# A helical minibinder for ATP synthase subunit delta

An arginine stands beside a tyrosine at one end of this helical site, which runs across a strip of alanine, isoleucine and leucine to lysines at the other. The target is ATP synthase subunit delta from the Bacteroidota/Chlorobiota group, or possibly one domain of it.

Target sequence: MLSSKASRRYATALLKIAVENKSVDTVIADIGVMKATFDGSKELILILGNPIVRKEKKLSVLTELFRSRVGKTTWKLIELMAEKDRLALLPGMASDYIRQHNLYAGILEVQITSAFDLDDDQRKNLLAMLAKTTGKKIQAAFMTNPDLRGGVVVRIEDTVIDGSVKHKLEQLQQTMYRTAV

Starting binder, 68 residues: MDLIKELEELIEKLQKKIKKSDDDNESILLSFLIQAYLKKVDLQEGGDEDEEPIKEFIKIVREYLKNQ

Co-folded model of the target and the binder:
């Protein structure tokens, strides 16, 4: 059984290095590429978690996917995890890193769902209101769900949130519950 | 001896050497740097880690840096 404590420690170490090397933007971009790939491939996650698959095979797969797309520090961490037979932790480490990075950078990741595609002005206005309400930088994924009866639903991806921020977002969401125009 | 302080001193030396290193040596130093951070995190969060592997790690890296 793989420990989530171990994946958090790898993420913490990588973030500390990124901060001290002034490479935070580069490393979060590396982790973002990896996270998107893991989210898009259950097969990759199953391979990394399969103890029968040799670590050399796992590393070969990761080399083809990521070696040319991530920086030296990120890749060295992957190699070290492979040496310790801990590549199963890699998807969790990517998620943990993003969570820690967002706390470090004051970023709030949100999912915004609306009944219709929002135009550029609507997106800008919504993002500005969210940023003002939360005091945070907003990174949003915009989605549509025609089954919504109007308005906009905002879902927060951060697992830890200040209760006053949550309350302000709920109040803002109530005012956005009006007939879509 | 305070292992966290020793790891911090080691990290500082590794960072300086990495800035001056060629690609092959940089890879080795970066490996040591990441491992030093991992051991520091383990000590700060765990508290019950076996200290002997950490002491041996510090000894090995110090010897490597002397021979640069």
């Amino acid at each position: 059984m793989l420990s989530s404590k171990a994946s958090r420690r790898y993420a913490t170490a990588l973030l500390k290095i990124a901060v001290e090397n002034k490479s935070v933007d580069t490393v979060i971009a590396d982790i973002g590429v990896m996270k998107a790939t893991f989210d898009g491939s259950k097969e990759l996650i199953l391979i990394l978690g399969n103890p029968i698959v040799r670590k050399e095979k796992k590393l070969s797969v990761l080399t083809e996917l990521f070696r040319s797309r991530v920086g030296k520090t990120t890749w060295k961490l992957i190699e070290l995890m492979a040496e310790k037979d801990r590549l199963a932790l890699l998807p969790g480490m990517a998620s943990d890193y993003i969570r820690q990075h967002n706390l470090y950078a004051g970023i709030l990741e949100v999912q915004i769902t609306s009944a219709f595609d929002l135009d550029d002005d609507q997106r800008k206005n919504l993002l500005a209101m969210l940023a003002k309400t939360t005091g945070k930088k907003i990174q949003a994924a915009f989605m549509t769900n025609p089954d919504l009866r109007g308005g906009v639903v905002v879902r927060i991806e951060d697992t830890v949130i200040d209760g006053s921020v949550k309350h302000k977002l709920e109040q803002l969401q109530q005012t956005m519950y009006r007939t879509a125009v | 001896m305070d292992l966290i302080k020793e790891l911090e001193e080691l990290i500082e030396k590794l960072q300086k050497k990495i800035k001056k290193s060629d690609d092959d040596n940089e890879s080795i130093l970066l490996s040591f740097l990441i491992q030093a951070y991992l051991k520091k995190v383990d000590l700060q969060e765990g508290g019950d880690e076996d200290e002997e592997p950490i002491k041996e790690f510090i000894k090995i890296v110090r010897e490597y840096l002397k021979n640069q």

Every structure and outcome here is computed, and none comes from a laboratory measurement.

The binder lays helix 2 along the site, with its Ile34 against the target's Ile17, Lys76, Leu77 and Leu80. Each step makes substitutions in the incumbent, the best design so far, and is judged against it.

## Helix 2 along the target's face

Step 1. What's the verdict on S31T+L38Q+V41L?

Result: Unfavourable, with much weaker predicted binding. In the incumbent, these helix 2 residues all meet the target: Ser31 at Lys76, Leu38 at Tyr10 and Ala13, and Val41 at Arg9, Thr12 and Lys16. The variant cannot be placed reliably. Glutamine may be too polar for its patch, or leucine too large, but the substitutions cannot be separated.

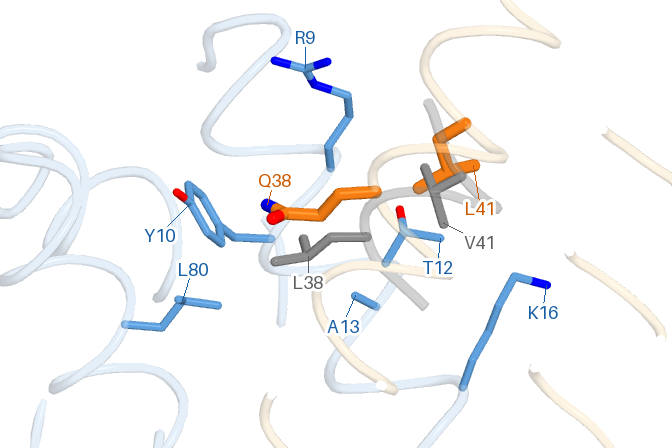
V41L and L38Q near the target's Arg9, Tyr10, Thr12 and Ala13, with old side chains gray, new ones orange and target residues blue. Each close-up shows one of several predicted models, with close polar atoms joined by dashes; the description keeps to bonds found in a majority of the models.

Step 2. Which bin does Y37H belong in: stronger binder, weaker binder or no change?

Result: Stronger binder, as predicted, and it becomes the incumbent. Like the tyrosine, His37 on helix 2 touches the target's Ala13 and Ile17 and hydrogen-bonds to Glu20. Binder Leu33 now reaches Ile17 too, while contacts with the target's Lys16 and Asn21 drop away. The smaller ring may let the helix settle better while keeping its polar partner.

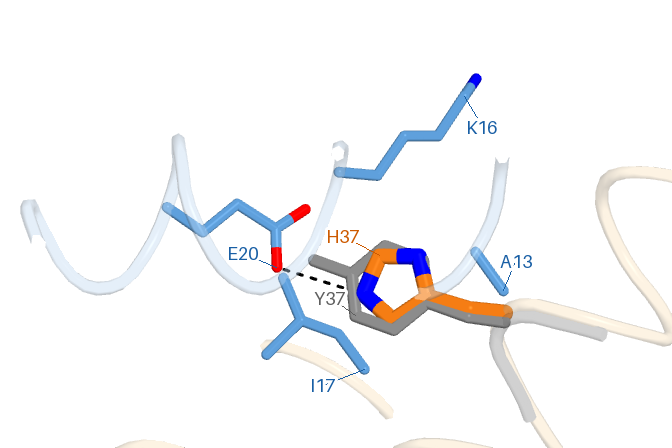
Y37H beside the target's Ala13, Lys16, Ile17 and Glu20.

Step 3. Would L30V+V41A+E45A bind any differently from the incumbent?

Result: Yes, far more weakly in the prediction. Along helix 2, Leu30 had leaned on the target's Lys72, Val41 had met Arg9 and Thr12, and Glu45 had grazed Arg8. With all three shortened, no dependable binding arrangement emerges. Losing nonpolar surface at both ends of the helix is a plausible cause.

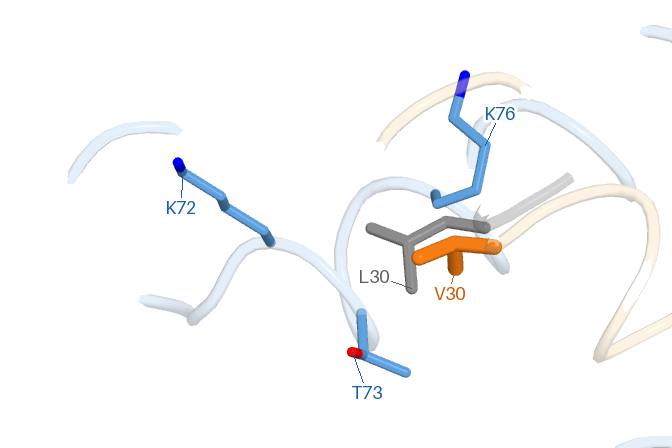
L30V near the target's Lys72, Thr73 and Lys76.

Step 4. What's the verdict on S27L?

Result: Unfavourable, with weaker modelled binding. Ser27, early in helix 2, hydrogen-bonds to the target's Lys76. Leucine cannot make that bond and only brushes the lysine, and a new contact between binder Ser31 and Lys76 does not compensate. A bulky nonpolar group seems poorly suited to this spot.

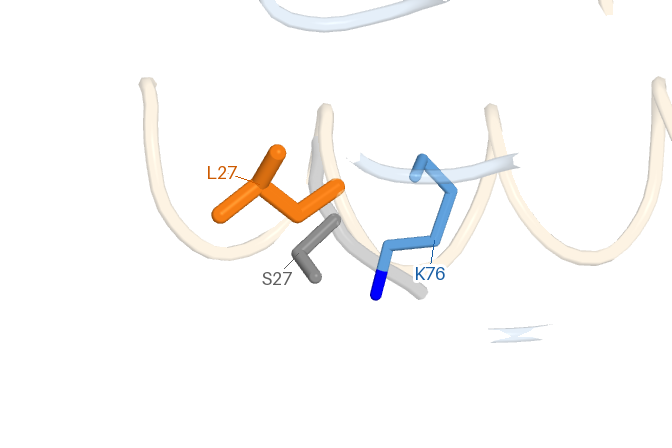
S27L next to the target's Lys76.

Step 5. Is E26P+L38Y+E45G a stronger binder, a weaker binder or no change?

Result: No change to speak of in predicted binding, so the incumbent stays. Near the start of helix 2, the salt bridges from Glu26 and Asp23 to the target's Lys72 disappear. Further along, Tyr38 keeps the leucine's contacts with Arg9 and Tyr10, gives up Ala13 and hydrogen-bonds to Arg86, while Gly45 skims Arg9. Binder Gln15 also regains target Asn21, and binder Gln35 regains target Leu80. Gains and losses may simply cancel.

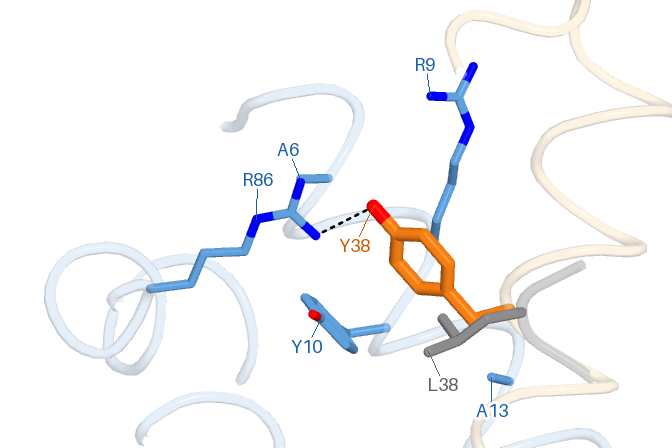
L38Y among the target's Arg9, Tyr10, Ala13 and Arg86.

## Helix 1 and the Glu20 edge

Step 6. Would Q15L change how the binder holds the target?

Result: Yes, it is expected to bind much more weakly. Gln15 reaches over from helix 1 to lie against the target's Glu20 and hydrogen-bond to it. With leucine there, the complex has no trustworthy predicted arrangement. This substitution comes alone, which suggests that the amide matters: leucine offers a carboxylate nothing to bond with.

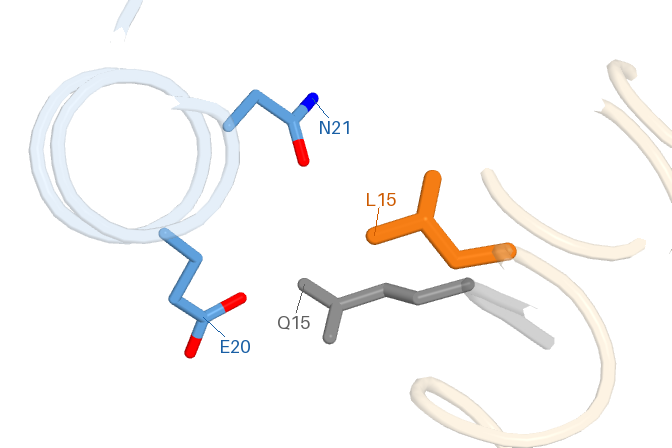
Q15L near the target's Glu20 and Asn21, with the variant laid onto the earlier design's pose.

Step 7. What's the verdict on Q15V+L38V?

Result: Unfavourable, with a large drop in predicted binding. Valine removes the helix 1 hydrogen bond to the target's Glu20 and shortens the helix 2 side chain that covered Arg9, Tyr10 and Ala13. Where the variant would sit is uncertain. Given step 6, losing Gln15 could be enough, so little is learned about Val38.

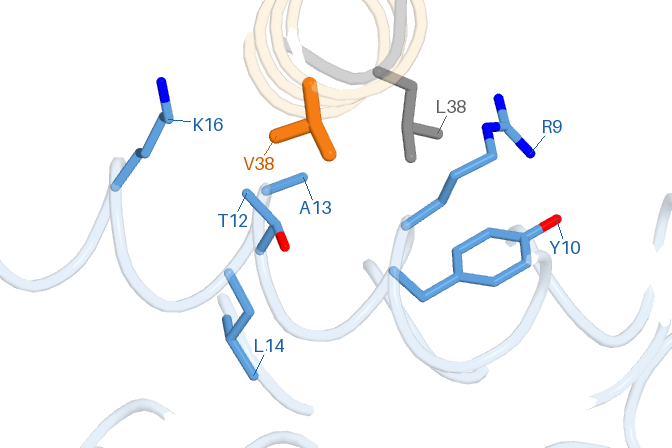
L38V near the target's Arg9, Tyr10 and Ala13, superimposed on the earlier design's pose.

## Around Lys72 and Lys76

Step 8. Where does S27W+L30H fall: stronger, weaker or unchanged?

Result: A much weaker binder, by prediction. Ser27 had bonded to the target's Lys76, and Leu30, one turn along helix 2, had rested against Lys72. With rings at both positions, no convincing docking is found. Tryptophan may crowd the spot, and histidine may suit a lysine's hydrocarbon stem less well than leucine does.

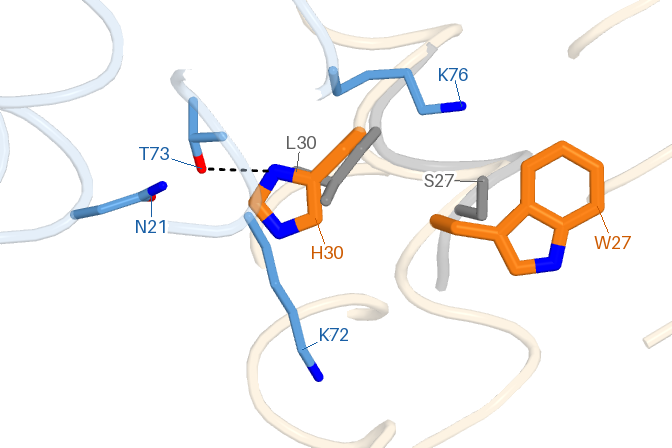
L30H and S27W by the target's Lys72, Thr73 and Lys76.

Step 9. Would L30Q+H37K bind differently from the incumbent?

Result: Yes, far more weakly as modelled, and with no settled position on the target. Glutamine replaces the nonpolar helix 2 contact with the target's Lys72. Lysine replaces the ring that lay on Ala13 and Ile17 and bonded to Glu20. It could in principle pair with Glu20, but it lacks a flat face and brings positive charge near the target's Lys16. Either substitution could be responsible.

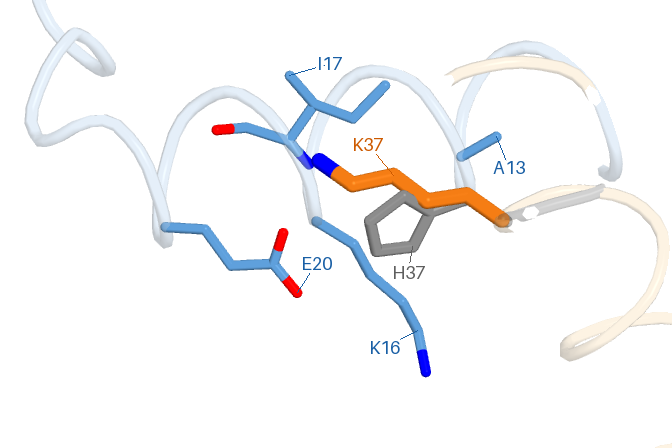
H37K near the target's Ala13, Lys16, Ile17 and Glu20, overlaid on the earlier design's pose.

Step 10. What's the verdict on L30I+F32Y?

Result: Favourable. Predicted binding improves, and both helix 2 substitutions carry forward. Where Leu30 met the target's Lys72, Ile30 nestles against Thr73 and Lys76. Binder Glu26 and Ser31 add contacts with Lys72 and Lys76 respectively, and binder Gln15 recovers its bond to Asn21. Position 32 stays clear of the target with either ring. A better fit by isoleucine is the simplest inference, though an indirect effect of Tyr32 remains possible.

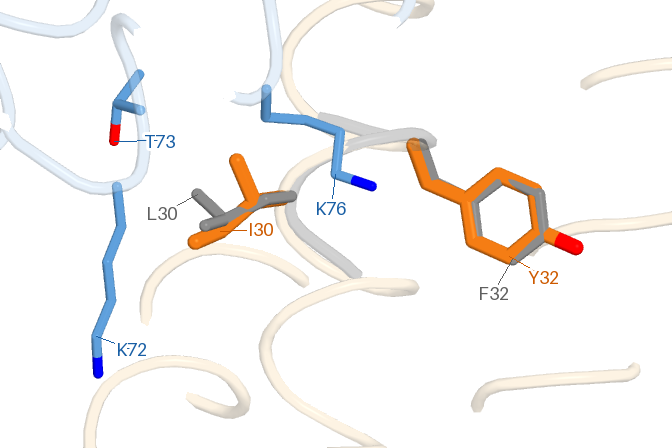
L30I and F32Y, with the target's Lys72, Thr73 and Lys76.

## The Arg9 end and outlying positions

Step 11. Does V41R count as stronger, weaker or no change?

Result: Much weaker in the prediction. Val41, late in helix 2, fits against the target's Arg9 and Thr12, whereas the arginine variant cannot be docked with confidence. A long, positive side chain probably meets both crowding and repulsion among the target's Arg8, Arg9 and Lys16.

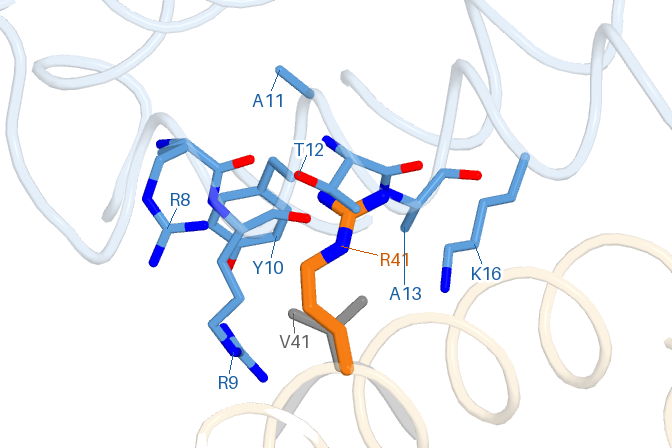
V41R near the target's Arg8, Arg9, Thr12 and Lys16, shown on the earlier design's pose.

Step 12. Would E56R make any difference to binding?

Result: No, essentially none is predicted, and the incumbent stays. Position 56 lies on helix 3, and neither side chain keeps in touch with the target. Reversing a charge seems to matter little this far from the site.

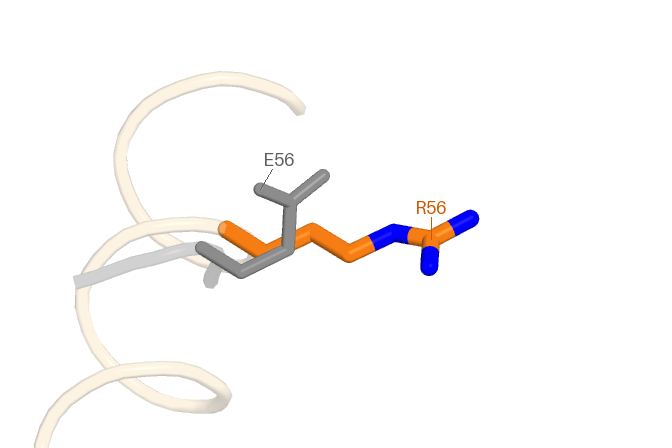
E56R, with no target residue close enough to draw.

Step 13. What's the verdict on E26M+L33D+L38Q?

Result: Unfavourable, with far weaker computed binding and no reliable placement. On helix 2, Glu26 had paired with the target's Lys72, Leu33 had touched Ile17, and Leu38 had covered Arg9, Tyr10 and Ala13. Pressing aspartate and glutamine against largely nonpolar surface is likely costly. L38Q also appears in step 1, but neither step isolates it.

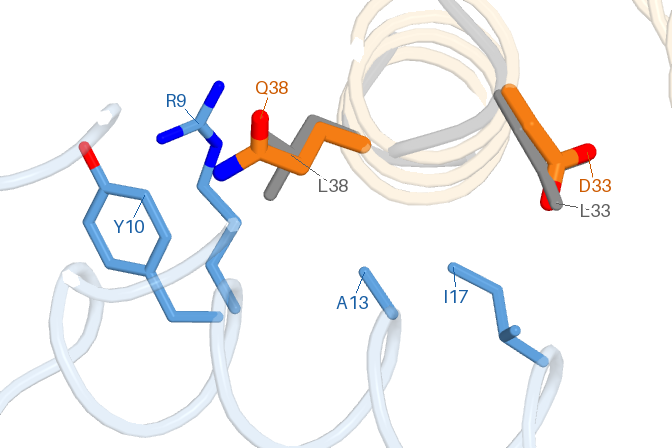
L38Q and L33D near the target's Arg9, Tyr10, Ala13 and Ile17, laid over the earlier design's pose.

## The polar rim

Step 14. Which bin takes E26Q+E45L: stronger, weaker or no change?

Result: Weaker binder, by a large predicted margin. At one end of helix 2, the salt bridge from Glu26 to the target's Lys72 becomes a neutral hydrogen bond. At the other, Glu45 has been forming a salt bridge with Arg8, which Leu45 abandons. Binder Gln15 also loses target Asn21. Less attraction to this basic surface may explain the drop, although step 5 removes both acids without a net cost in a different setting.

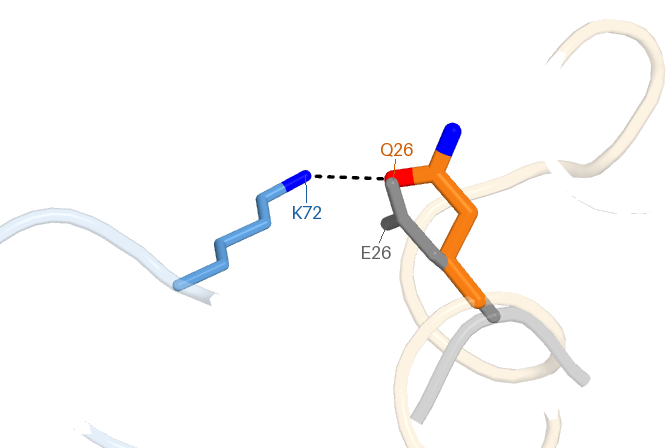
E26Q beside the target's Lys72.

Step 15. Would Q15E+S27T bind any differently?

Result: Yes, much more weakly according to the prediction. On helix 1, Gln15 had hydrogen-bonded to the target's Glu20 and Asn21, whereas Glu15 sets a negative charge close to Glu20. On helix 2, Thr27 touches target Lys76 without the serine's hydrogen bond, and binder Glu26 fits less closely against Lys72. Repulsion is the likeliest cause, though threonine may contribute.

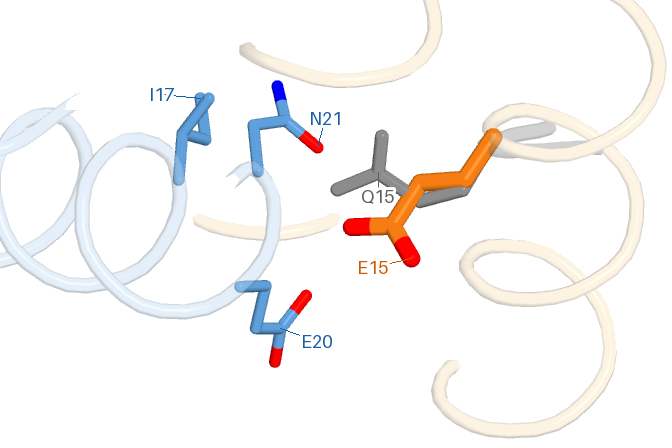
Q15E near the target's Ile17, Glu20 and Asn21.

Step 16. What's the verdict on H37Y+E45A?

Result: Unfavourable, with sharply weaker predicted binding. Back on helix 2, tyrosine keeps the histidine's contacts with the target's Ala13, Lys16 and Ile17 and lies against Glu20 as well as bonding to it. Binder Val41 also regains Lys16, but Ala45 loses the salt bridge to Arg8. That loss and the preference for histidine seen in step 2 may both count, despite the added contacts.

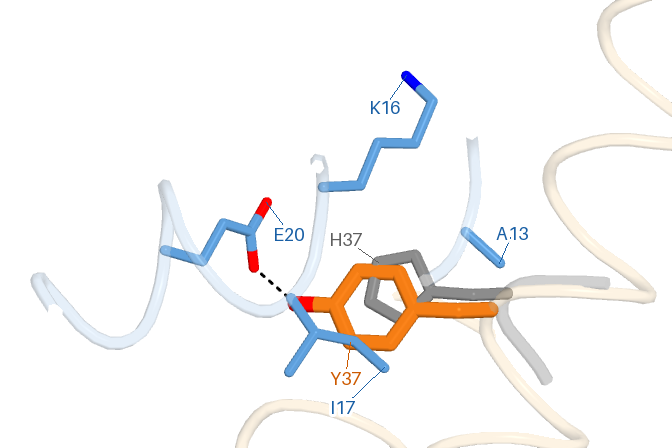
H37Y with the target's Ala13, Lys16, Ile17 and Glu20.

Step 17. Is L14I+S27G+P53A stronger, weaker or unchanged?

Result: A stronger binder in the prediction, and all three substitutions are kept. Gly27 on helix 2 gives up the hydrogen bond to the target's Lys76 and only grazes it. Position 14 on helix 1 and position 53 on helix 3 stay off the target before and after. Yet new salt bridges appear, from binder Glu45 to target Arg9 and from the binder's loop residue Asp48 to target Lys5 and Arg9. A small shift in the fold or its seating may bring these acids into reach, but no single substitution can take the credit.

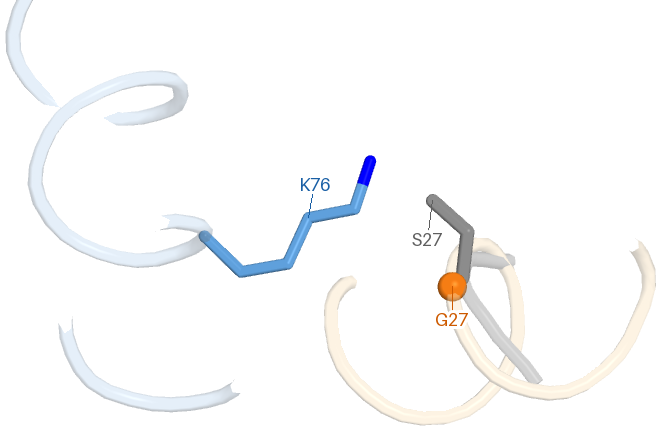
S27G beside the target's Lys76.

## The whole interface

The best design overall comes from step 17 and carries L14I+S27G+L30I+F32Y+Y37H+P53A. It is predicted to bind far better than the start, with a confidently modelled interface.

Final binder: MDLIKELEELIEKIQKKIKKSDDDNEGILISYLIQAHLKKVDLQEGGDEDEEAIKEFIKIVREYLKNQ

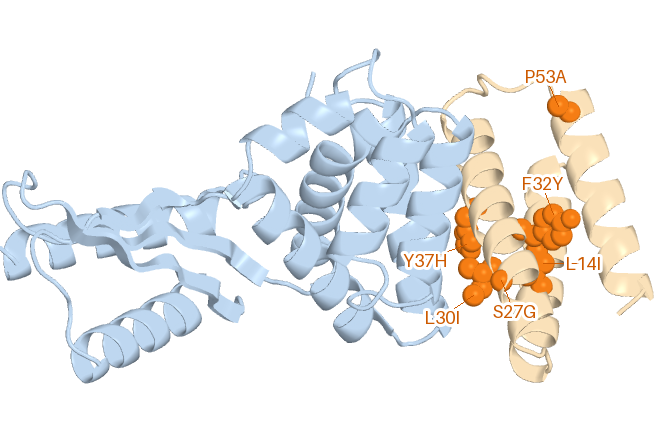
The final complex, with the target pale blue, the binder pale orange and side chains that differ from the start as orange spheres.

What does this target want from a binder? The predictions favour a nonpolar stripe along helix 2. Ile30 meets the target's Thr73 and Lys76, Leu33 and Ile34 cover Ile17 and its surroundings, Leu38 lies on Tyr10 and Ala13, and a compact Val41 fits by Arg9 and Thr12. Ile34 is never varied, so its importance is inferred from its contacts.

Beside the target's Glu20, the predictions favour hydrogen-bonding partners: glutamine at binder position 15 and histidine rather than tyrosine at 37. Acids suit the basic ends, with binder Asp23 and Glu26 facing Lys72, and binder Asp42, Glu45 and Asp48 facing the cluster of Lys5, Arg8 and Arg9. Position 27 appears best kept small, and its hydrogen bond is dispensable.

The clearest things to avoid, each predicted to weaken binding alone, are leucine at binder position 15 or 27 and arginine at 41. Combined substitutions also argue, less directly, against an acid at 15, against making the nonpolar stripe shorter or more polar, and against stripping acids from the ends of helix 2.